The site on this target is a helical surface where a greasy strip of leucine, valine and alanine runs between acidic side chains, with a few arginines and a histidine close by. A binder has to bury the strip without stranding charge against it, and still give the acidic rim suitable partners. The target is an Hpt domain-containing protein from unclassified Sphingomonas, and the sequence shown may be one domain of it. The binder is an antibody Fv, with a heavy chain (HC) and a light chain (LC). Every structure and every verdict on binding here is computed from a predicted interface; none is measured.

Target sequence: MNEPTDLTERMRPLRARFLKRLSEDREALLVAHAGADAAALHAICHRLAGNAGLFGFTELGGAARRVEDAIVNDQEPDLRDRLIDQLLEMLTATVQDPEP

Starting Fv, HC then LC: VH: EVKLHQSGAELVNPGASVKISCKAPGYNIIFHIMEWVKQRPGHGLEWIGEIFLALDRINYNEKFKDKATFTADTSSNTAYMQLSSLTSDDSAVYYCAKNPREYWGQGTTVTVSS VL: DIELTQSPSSMYASLGERVTITCKASQDISDGLNWFQQKPGKSPKTLIYHASKLKDGVPSRFSGSGSGQDYSLIISSLEFEDMGIYYCLQGKNYPYTFGGGTKLELK

This is the structural model for those sequences.
């Protein structure tokens, strides 16, 4: 028995919950984006940026952090849109095939 | 700067169809609502409908549901509107717009010969 | 369908003048109102969304106000480049509908 294997077992139900929520997060993000709801966009991206890397989705977490930063720093709307589009592309792919 | 590039002017016969393209090189059309608008001299602006590919939703103004058909080619990032069974009342400038608050295409003039 | 009634249909104004254009909806549209400017031969340009929010890059002399059924576009000090036709659009209920437009000309 070793500590990495034991930690992996404790994380398994949390990873399953994270994956189940991704489809809901994708739809919420699409709705928030269409409605220009910066507060909702920030909340979703903050959660994704904090959690995705823990479960092996480091690129997804990075994409979410870039959107969060663009909102916080009041970046140009065209840049924010491109970053959100990139995040949505990753989310769509991940929901269809949840392998890191 | 124009963010949406529409196809060129069309001169067509009554009863024919025309397909207007709207290319969006600056963003992914899957994740944004695309609107279509008609403008005739003396008749103002009319909303034709919208398409939201990511949620597989199309909403037509009832007035245009038998006239207009929205499609898209995601590989070329291009939205299309086809107008069928053309009459002189269809002579107008047609616009695509990325969500009505942001960007409009340059317009496509359709002239139906009498 | 929600009707939008713009007033006036046309007007003349002098440079530096305060201009007010109104848009009245046939029912409550809950700030789902947008304002557009169109110059001859050009596509519409968005000025105001969600009744009062100024689109990035639009001069601060433009503002929007109102609620419920009654909305206004205000130009605090008219400039030469502001000539054109102004339209309101409601995006609250399908089908979305436009006002009839207001043509603004220099006196």
């Amino acid at each position: 028995m070793n500590e990495p294997t034991d930690l992996t077992e404790r994380m398994r139900p949390l990873r399953a919950r994270f994956l189940k929520r991704l489809s809901e997060d994708r739809e919420a993000l699409l709705v928030a984006h269409a409605g220009a709801d910066a507060a909702a966009l920030h909340a979703i991206c903050h959660r994704l940026a904090g959690n995705a890397g823990l479960f092996g989705f480091t690129e997804l977490g990075g994409a979410a952090r870039r959107v969060e930063d663009a909102i916080v720093n009041d970046q140009e709307p065209d840049l924010r849109d491109r970053l959100i589009d990139q995040l949505l592309e990753m989310l769509t792919a991940t929901v269809q095939d949840p392998e890191p | 700067e124009v963010k949406l590039h529409q196809s060129g002017a069309e001169l067509v016969n009554p009863g024919a169809s025309v397909k207007i393209s709207c290319k969006a090189p600056g963003y992914n059309i899957i994740f944004h609502i695309m609107e279509w608008v008609k403008q005739r001299p003396g008749h103002g602006l009319e909303w034709i409908g919208e398409i939201f590919l990511a949620l597989d939703r199309i909403n037509y103004n009832e007035k245009f549901k038998d006239k207009a058909t929205f499609t898209a080619d995601t590989s070329s990032n291009t939205a299309y509107m086809q107008l069928s069974s053309l009459t002189s009342d269809d002579s107008a400038v047609y616009y695509c717009a990325k969500n009505p608050r942001e960007y409009w295409g340059q317009g496509t003039t359709v002239t139906v010969s009498s | 369908d929600i009707e939008l009634t713009q007033s006036p249909s046309s007007m003349y104004a002098s440079l530096g003048e305060r201009v007010t254009i109104t848009c009245k909806a046939s029912q409550d549209i809950s700030d789902g109102l947008n304002w557009f400017q169109q110059k001859p031969g050009k596509s519409p340009k968005t000025l105001i969304y969600h009744a009062s929010k100024l689109k990035d890059g639009v001069p601060s002399r433009f503002s929007g106000s109102g609620s419920g059924q009654d909305y206004s576009l205000i130009i605090s000090s008219l400039e030469f480049e502001d000539m054109g036709i102004y339209y309101c659009l409601q995006g609250k209920n399908y089908p979305y509908t436009f006002g009839g437009g207001t043509k603004l000309e220099l006196k």

Residues are numbered sequentially along each chain as shown, not by an antibody scheme. In the starting model, HC F31, F52, A54 and L55 cover target L30, while HC I33 and F52 reach target A34. Around them, HC K3 and K98 form salt bridges with target D78 and D81, and LC D56 rests on target P77.

The first design carries the HC substitution A to W at position 54, in CDR-H2. A54 is a small residue lying against target L30. Computed A54W vs. the best design so far, here the starting Fv: strongly negative for predicted binding, so the start is retained. The model gives no dependable placement for W54, so its contacts cannot be read. A likely reason is size: the bulky indole may not fit where a methyl group did.

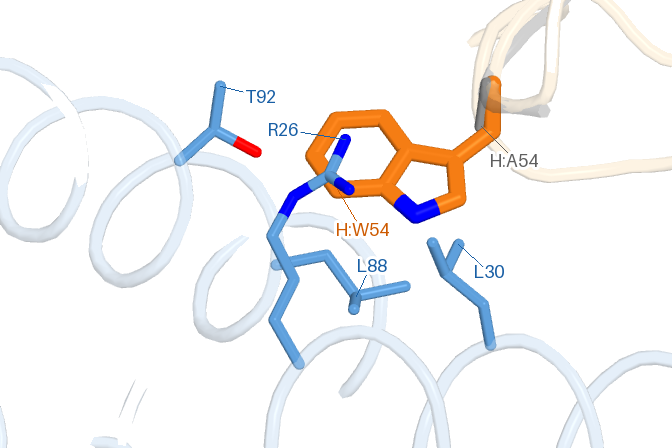
Close-up of HC A54W laid onto the earlier design's pose, with the old side chain in gray, the new one in orange and target residues R26, L30, L88 and T92 in blue. Throughout, dashed lines are the polar contacts of just the one model drawn; the text counts only contacts that most of the models share.

The next design has the LC substitution K to M at position 55, in CDR-L2. K55 has no steady contact with the target. Relative to the best design so far, K55M seems to disfavor predicted complex formation with the target, and by a large margin; the start stays in place. The new pose is unreliable, and since the lysine touches nothing steadily, the contacts do not explain the loss.

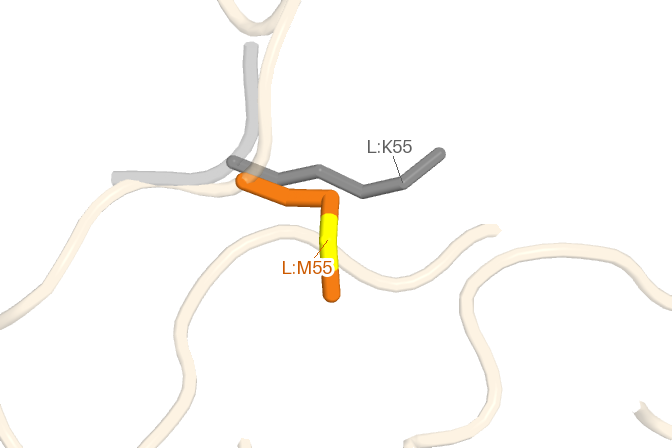
Close-up of LC K55M laid onto the earlier design's pose, where no target residue is close enough to be drawn.

Two HC substitutions come together next: F to W at position 31 in CDR-H1, and R to K at position 101 in CDR-H3. F31 packs against target L30, D85, L88 and E89; the side chain of R101 hydrogen-bonds to the backbone of target A34. Looking at F31W with R101K, the predicted binding verdict is highly unfavorable, and the start is kept. Neither new side chain is placed with confidence. The larger ring at 31 may crowd the helices, but the pair does not show which change matters.

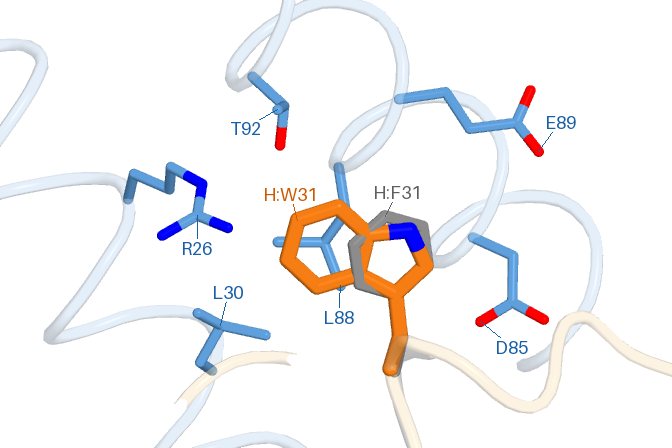
Close-up of HC F31W laid onto the earlier design's pose, with target residues R26, L30, D85, L88, E89 and T92.

Another HC pair follows: L to R at position 55 in CDR-H2, and R to Q at position 101. L55 packs on target E27 and L30, and R101 again bonds to the A34 backbone. The L55R, R101Q variant binds the target much worse, probably, by prediction, and the start remains the reference. No trustworthy pose emerges. Placing a charged arginine against L30 is a plausible cause, though the change at 101 could contribute.

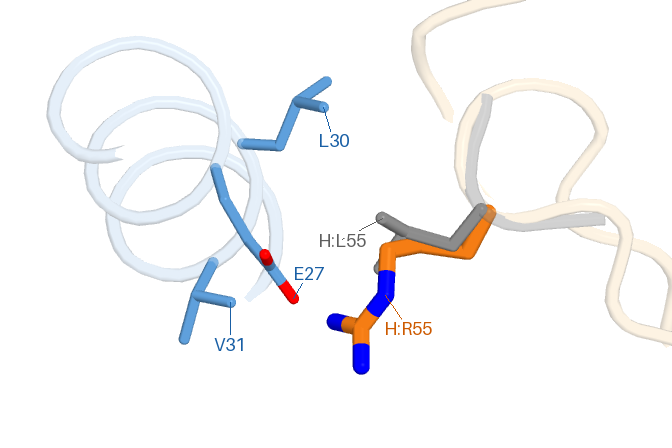
Close-up of HC L55R laid onto the earlier design's pose, with target residues E27, L30 and V31.

The following design pairs HC N to K at position 28 in CDR-H1 with HC F to Y at position 52 in CDR-H2. N28 hydrogen-bonds to target E89 and, through its own backbone, to D85; F52 packs on target L30 and A34. Relative to the best design so far, N28K with F52Y makes the predicted interaction with the target stronger, and both substitutions are carried forward. K28 keeps the backbone bond, packs on D85 and forms a salt bridge with E89. Y52 keeps both apolar contacts and its side chain adds a hydrogen bond to the L30 backbone. Better-matched charge and polarity probably help, without showing how much each change gives.

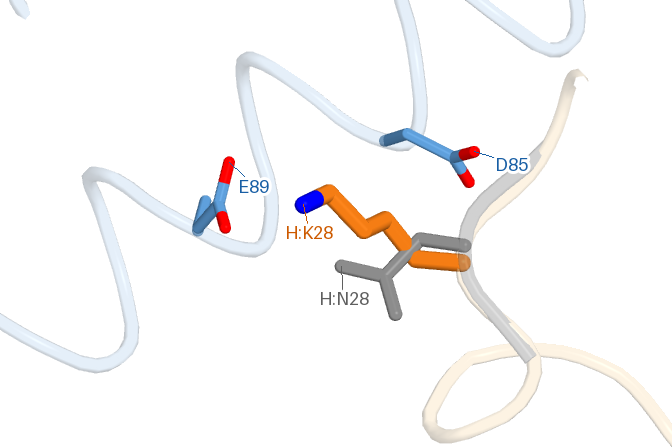
Close-up of HC N28K, with target residues D85 and E89.

On that background, HC position 31 changes from F to R. F31 still packs against target L30, D85, L88 and E89. F31R on the target: probable impairment, and a large one in the prediction, so the K28, Y52 design stands. The arginine has no dependable pose. Acidic D85 and E89 might seem to invite a positive charge, but the likelier reading is that losing the aromatic ring over L30 and L88 costs more.

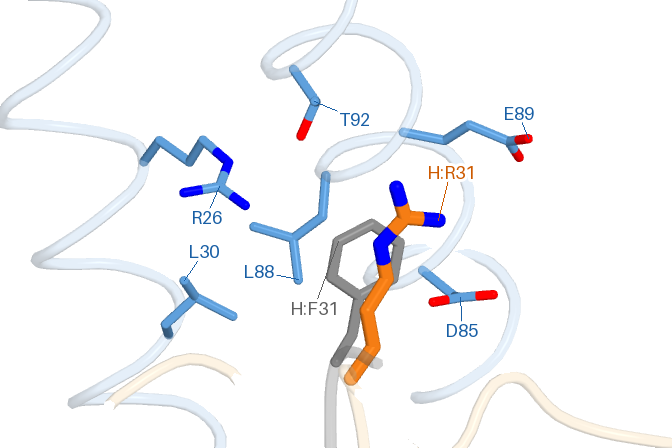
Close-up of HC F31R, with target residues R26, L30, D85, L88, E89 and T92.

Three substitutions come next: HC I to D at position 33, HC R to V at position 101 and LC D to L at position 56. I33 packs on target A34, and R101 now has no steady contact. LC D56 packs on target P77 but sits near E76, which has the same charge. Computed I33D, R101V and LC D56L vs. the best design so far: strongly negative for predicted binding, and none is kept. The pose is again unreliable. An acidic group facing A34 is a reasonable suspect, though the three changes cannot be separated.

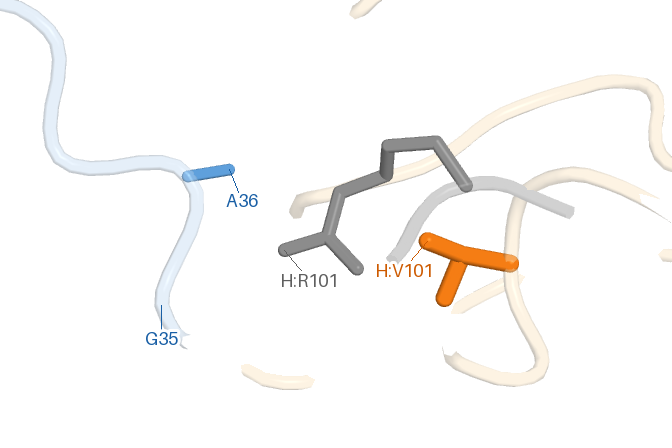
Close-up of HC R101V laid onto the earlier design's pose, with target residues G35 and A36.

The next design combines three HC substitutions: G to D at position 26, A to S at position 54 and E to I at position 102. A54 packs on target L30, while G26 and E102 have no steady contact. Relative to the best design so far, the trio seems to favor predicted complex formation with the target, and all three are carried forward. S54 still packs on L30, D26 only grazes target R82, and I102 touches nothing steadily. Opposite charges at D26 and R82 may help a little, but the contacts leave most of the gain unexplained.

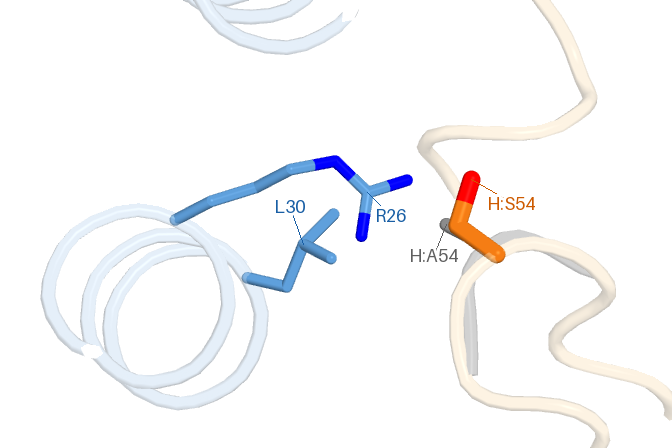
Close-up of HC A54S, with target residues R26 and L30.

Next, HC I becomes E at position 33 and HC Y becomes F at position 103, in CDR-H3. I33 packs on target A34; Y103 hydrogen-bonds to target D78. Looking at I33E with Y103F, the predicted verdict is highly unfavorable, and the best design so far is unchanged. Neither new residue is reliably placed. The pair puts a charge beside an alanine and removes a hydroxyl that can bond to D78; either could account for the loss.

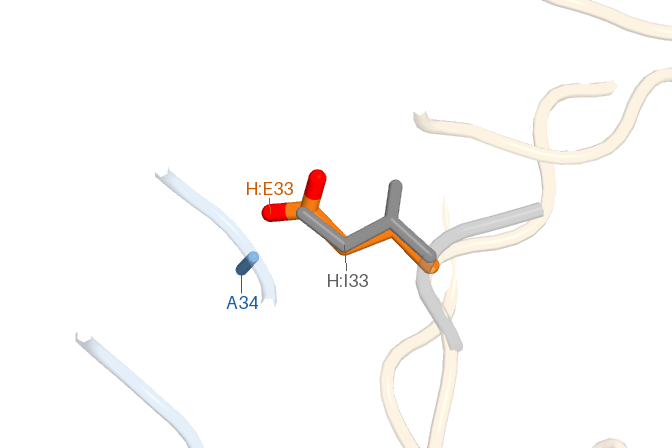
Close-up of HC I33E, with target residue A34.

The design after this has HC S to G at position 54 and HC P to V at position 100. S54 packs on target L30, and P100 packs on target H33. The S54G, P100V variant binds the target worse, probably, by prediction, and it is set aside. G54 only skims L30, and V100 has no steady contact. HC L55 gains target V31, but K28 loses its contacts with D85 and R101 its packing on P77. Lost contact surface is the likely reason, shared between the two changes to an unknown degree.

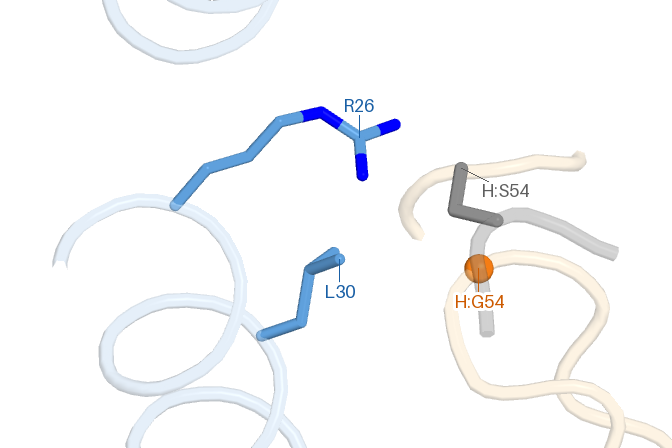
Close-up of HC S54G, with target residues R26 and L30.

Two residues introduced earlier now change: HC K to M at position 28 and HC Y to W at position 52. K28 packs on target D85, bonds to it through its backbone and forms a salt bridge with E89. Y52 packs on L30 and A34 and bonds to the L30 backbone. Relative to the best design so far, K28M with Y52W makes the predicted interaction with the target much weaker, so K28 and Y52 stay. The pose cannot be trusted. Methionine cannot replace lysine's charge opposite E89, which probably contributes, but the larger ring at 52 may matter too.

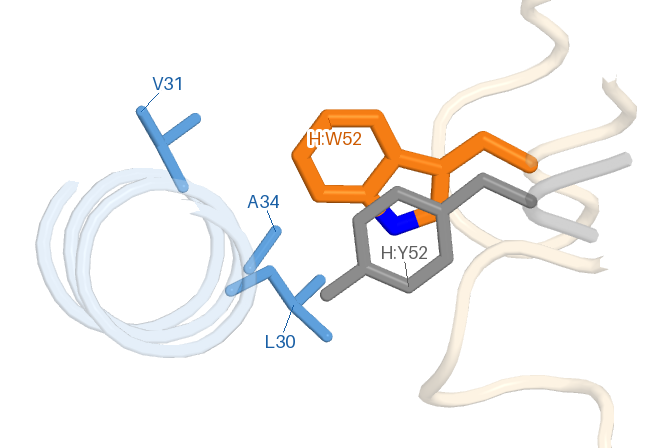
Close-up of HC Y52W, with target residues L30, V31 and A34.

Three HC substitutions follow: D to L at position 26, P to V at position 100 and Y to T at position 103. D26 grazes target R82, P100 packs on H33 and Y103 hydrogen-bonds to D78. D26L, P100V and Y103T on the target: probable impairment, large in the prediction, and none is adopted. L26 still only grazes R82, while V100 and T103 have no steady contact. K28 gains packing on E89, but R101 loses both its packing on P77 and a salt bridge with D81. The weakened CDR-H3 contacts are the likeliest reason.

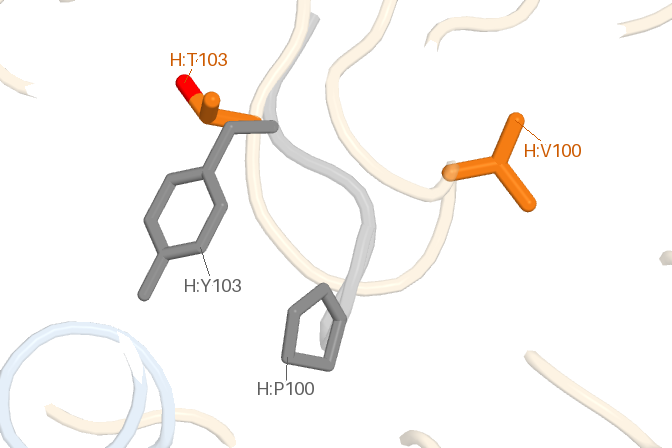
Close-up of HC P100V and Y103T, with the old binder laid onto the new pose and no target residue close enough to be drawn.

A single HC substitution is next, I to L at position 33. I33 packs on target A34. Computed I33L vs. the best design so far: positive for predicted binding, and L33 is carried forward. L33 packs on A34 just as isoleucine did. Elsewhere, the side chain of LC H50 gains a hydrogen bond to the G35 backbone, while HC K98 loses its salt bridge with D81. The same-sized apolar side chain evidently suits the spot, but these contacts do not settle why it does better.

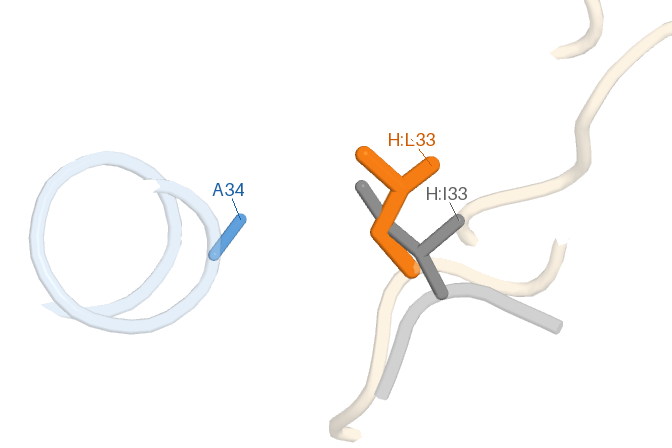
Close-up of HC I33L, with target residue A34.

The next design joins HC S to A at position 54 with LC D to W at position 56. S54 packs on target L30 and bonds to R26 through its backbone; LC D56 packs on P77. Relative to the best design so far, S54A with LC D56W seems to favor predicted complex formation with the target, and both are carried forward. A54 keeps both of its predecessor's contacts, and W56 packs on E76 as well as P77. HC P100 gains D81, while Y27 loses a hydrogen bond to D78 and F31 its contact with D85. The broad aromatic surface on proline, with no acid beside E76, is a plausible source of the gain, though the pair does not isolate it.

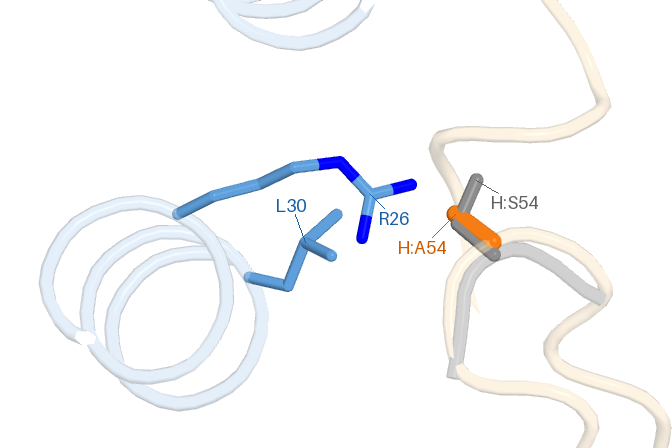
Close-up of HC S54A, with target residues R26 and L30.

Another HC trio changes Y to F at position 27, L to F at position 33 and P to L at position 100. The side chain of Y27 hydrogen-bonds to the D78 backbone, and Y27 also packs on D81 and R82. L33 packs on A34, and P100 on H33, A36 and D81. Looking at Y27F, L33F and P100L, the predicted verdict is highly unfavorable, and none is kept. F33 still packs on A34, but F27 only skims D85 and L100 has no steady contact. F31 regains D85, yet contacts from A54 to R26, L55 to E27 and R101 to P77 disappear. Losing the tyrosine hydroxyl and the proline contacts probably matters, in unknown proportion.

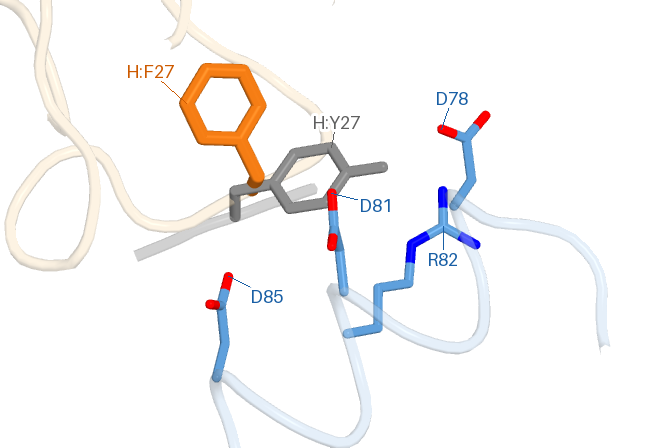
Close-up of HC Y27F, with target residues D78, D81, R82 and D85.

The overall best is therefore the design with HC D26, K28, L33, Y52 and I102 and LC W56, predicted to be far better than the start. HC position 54 is back to its original alanine.

Best Fv, HC then LC: VH: EVKLHQSGAELVNPGASVKISCKAPDYKIIFHLMEWVKQRPGHGLEWIGEIYLALDRINYNEKFKDKATFTADTSSNTAYMQLSSLTSDDSAVYYCAKNPRIYWGQGTTVTVSS VL: DIELTQSPSSMYASLGERVTITCKASQDISDGLNWFQQKPGKSPKTLIYHASKLKWGVPSRFSGSGSGQDYSLIISSLEFEDMGIYYCLQGKNYPYTFGGGTKLELK

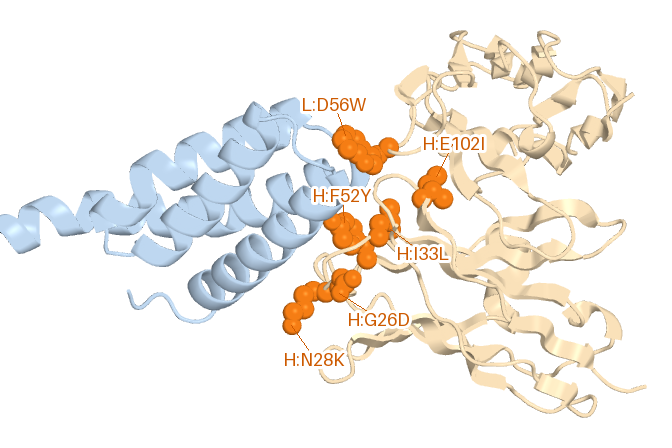
The whole complex, with the target in pale blue, the binder in pale orange and the side chains that differ from the start as orange spheres.

Taken together, the predictions favor an apolar center with a charge-matched edge. Around target L30, A34 and L88, HC F31, L33, Y52 and L55 carry the contact. Position 31 favors phenylalanine: arginine alone fails there, and tryptophan fails alongside another change. Position 33 favors leucine, with isoleucine workable; designs with an acid or phenylalanine there do badly, always in combination. Position 54 wants a small side chain. Alanine and serine both appear in favored designs, tryptophan alone is costly, and glycine fares worse in a pair.

At the acidic edge, HC K28 suits D85 and E89, and R101 can pair with D81. HC Y27 and Y103 offer hydrogen bonds at D78, and every design that removes either hydroxyl does badly, though other changes accompany each loss. HC P100 also looks worth keeping, since valine and leucine lose its contacts, again only in combinations. On the light chain, H50 reaches the G35 backbone, and W56 offers aromatic cover for P77. The things to avoid are charge pressed against the apolar strip, excess bulk at HC position 54, and the assumption that a residue without contacts is free to change: LC K55M is predicted to be costly for reasons the contacts do not reveal.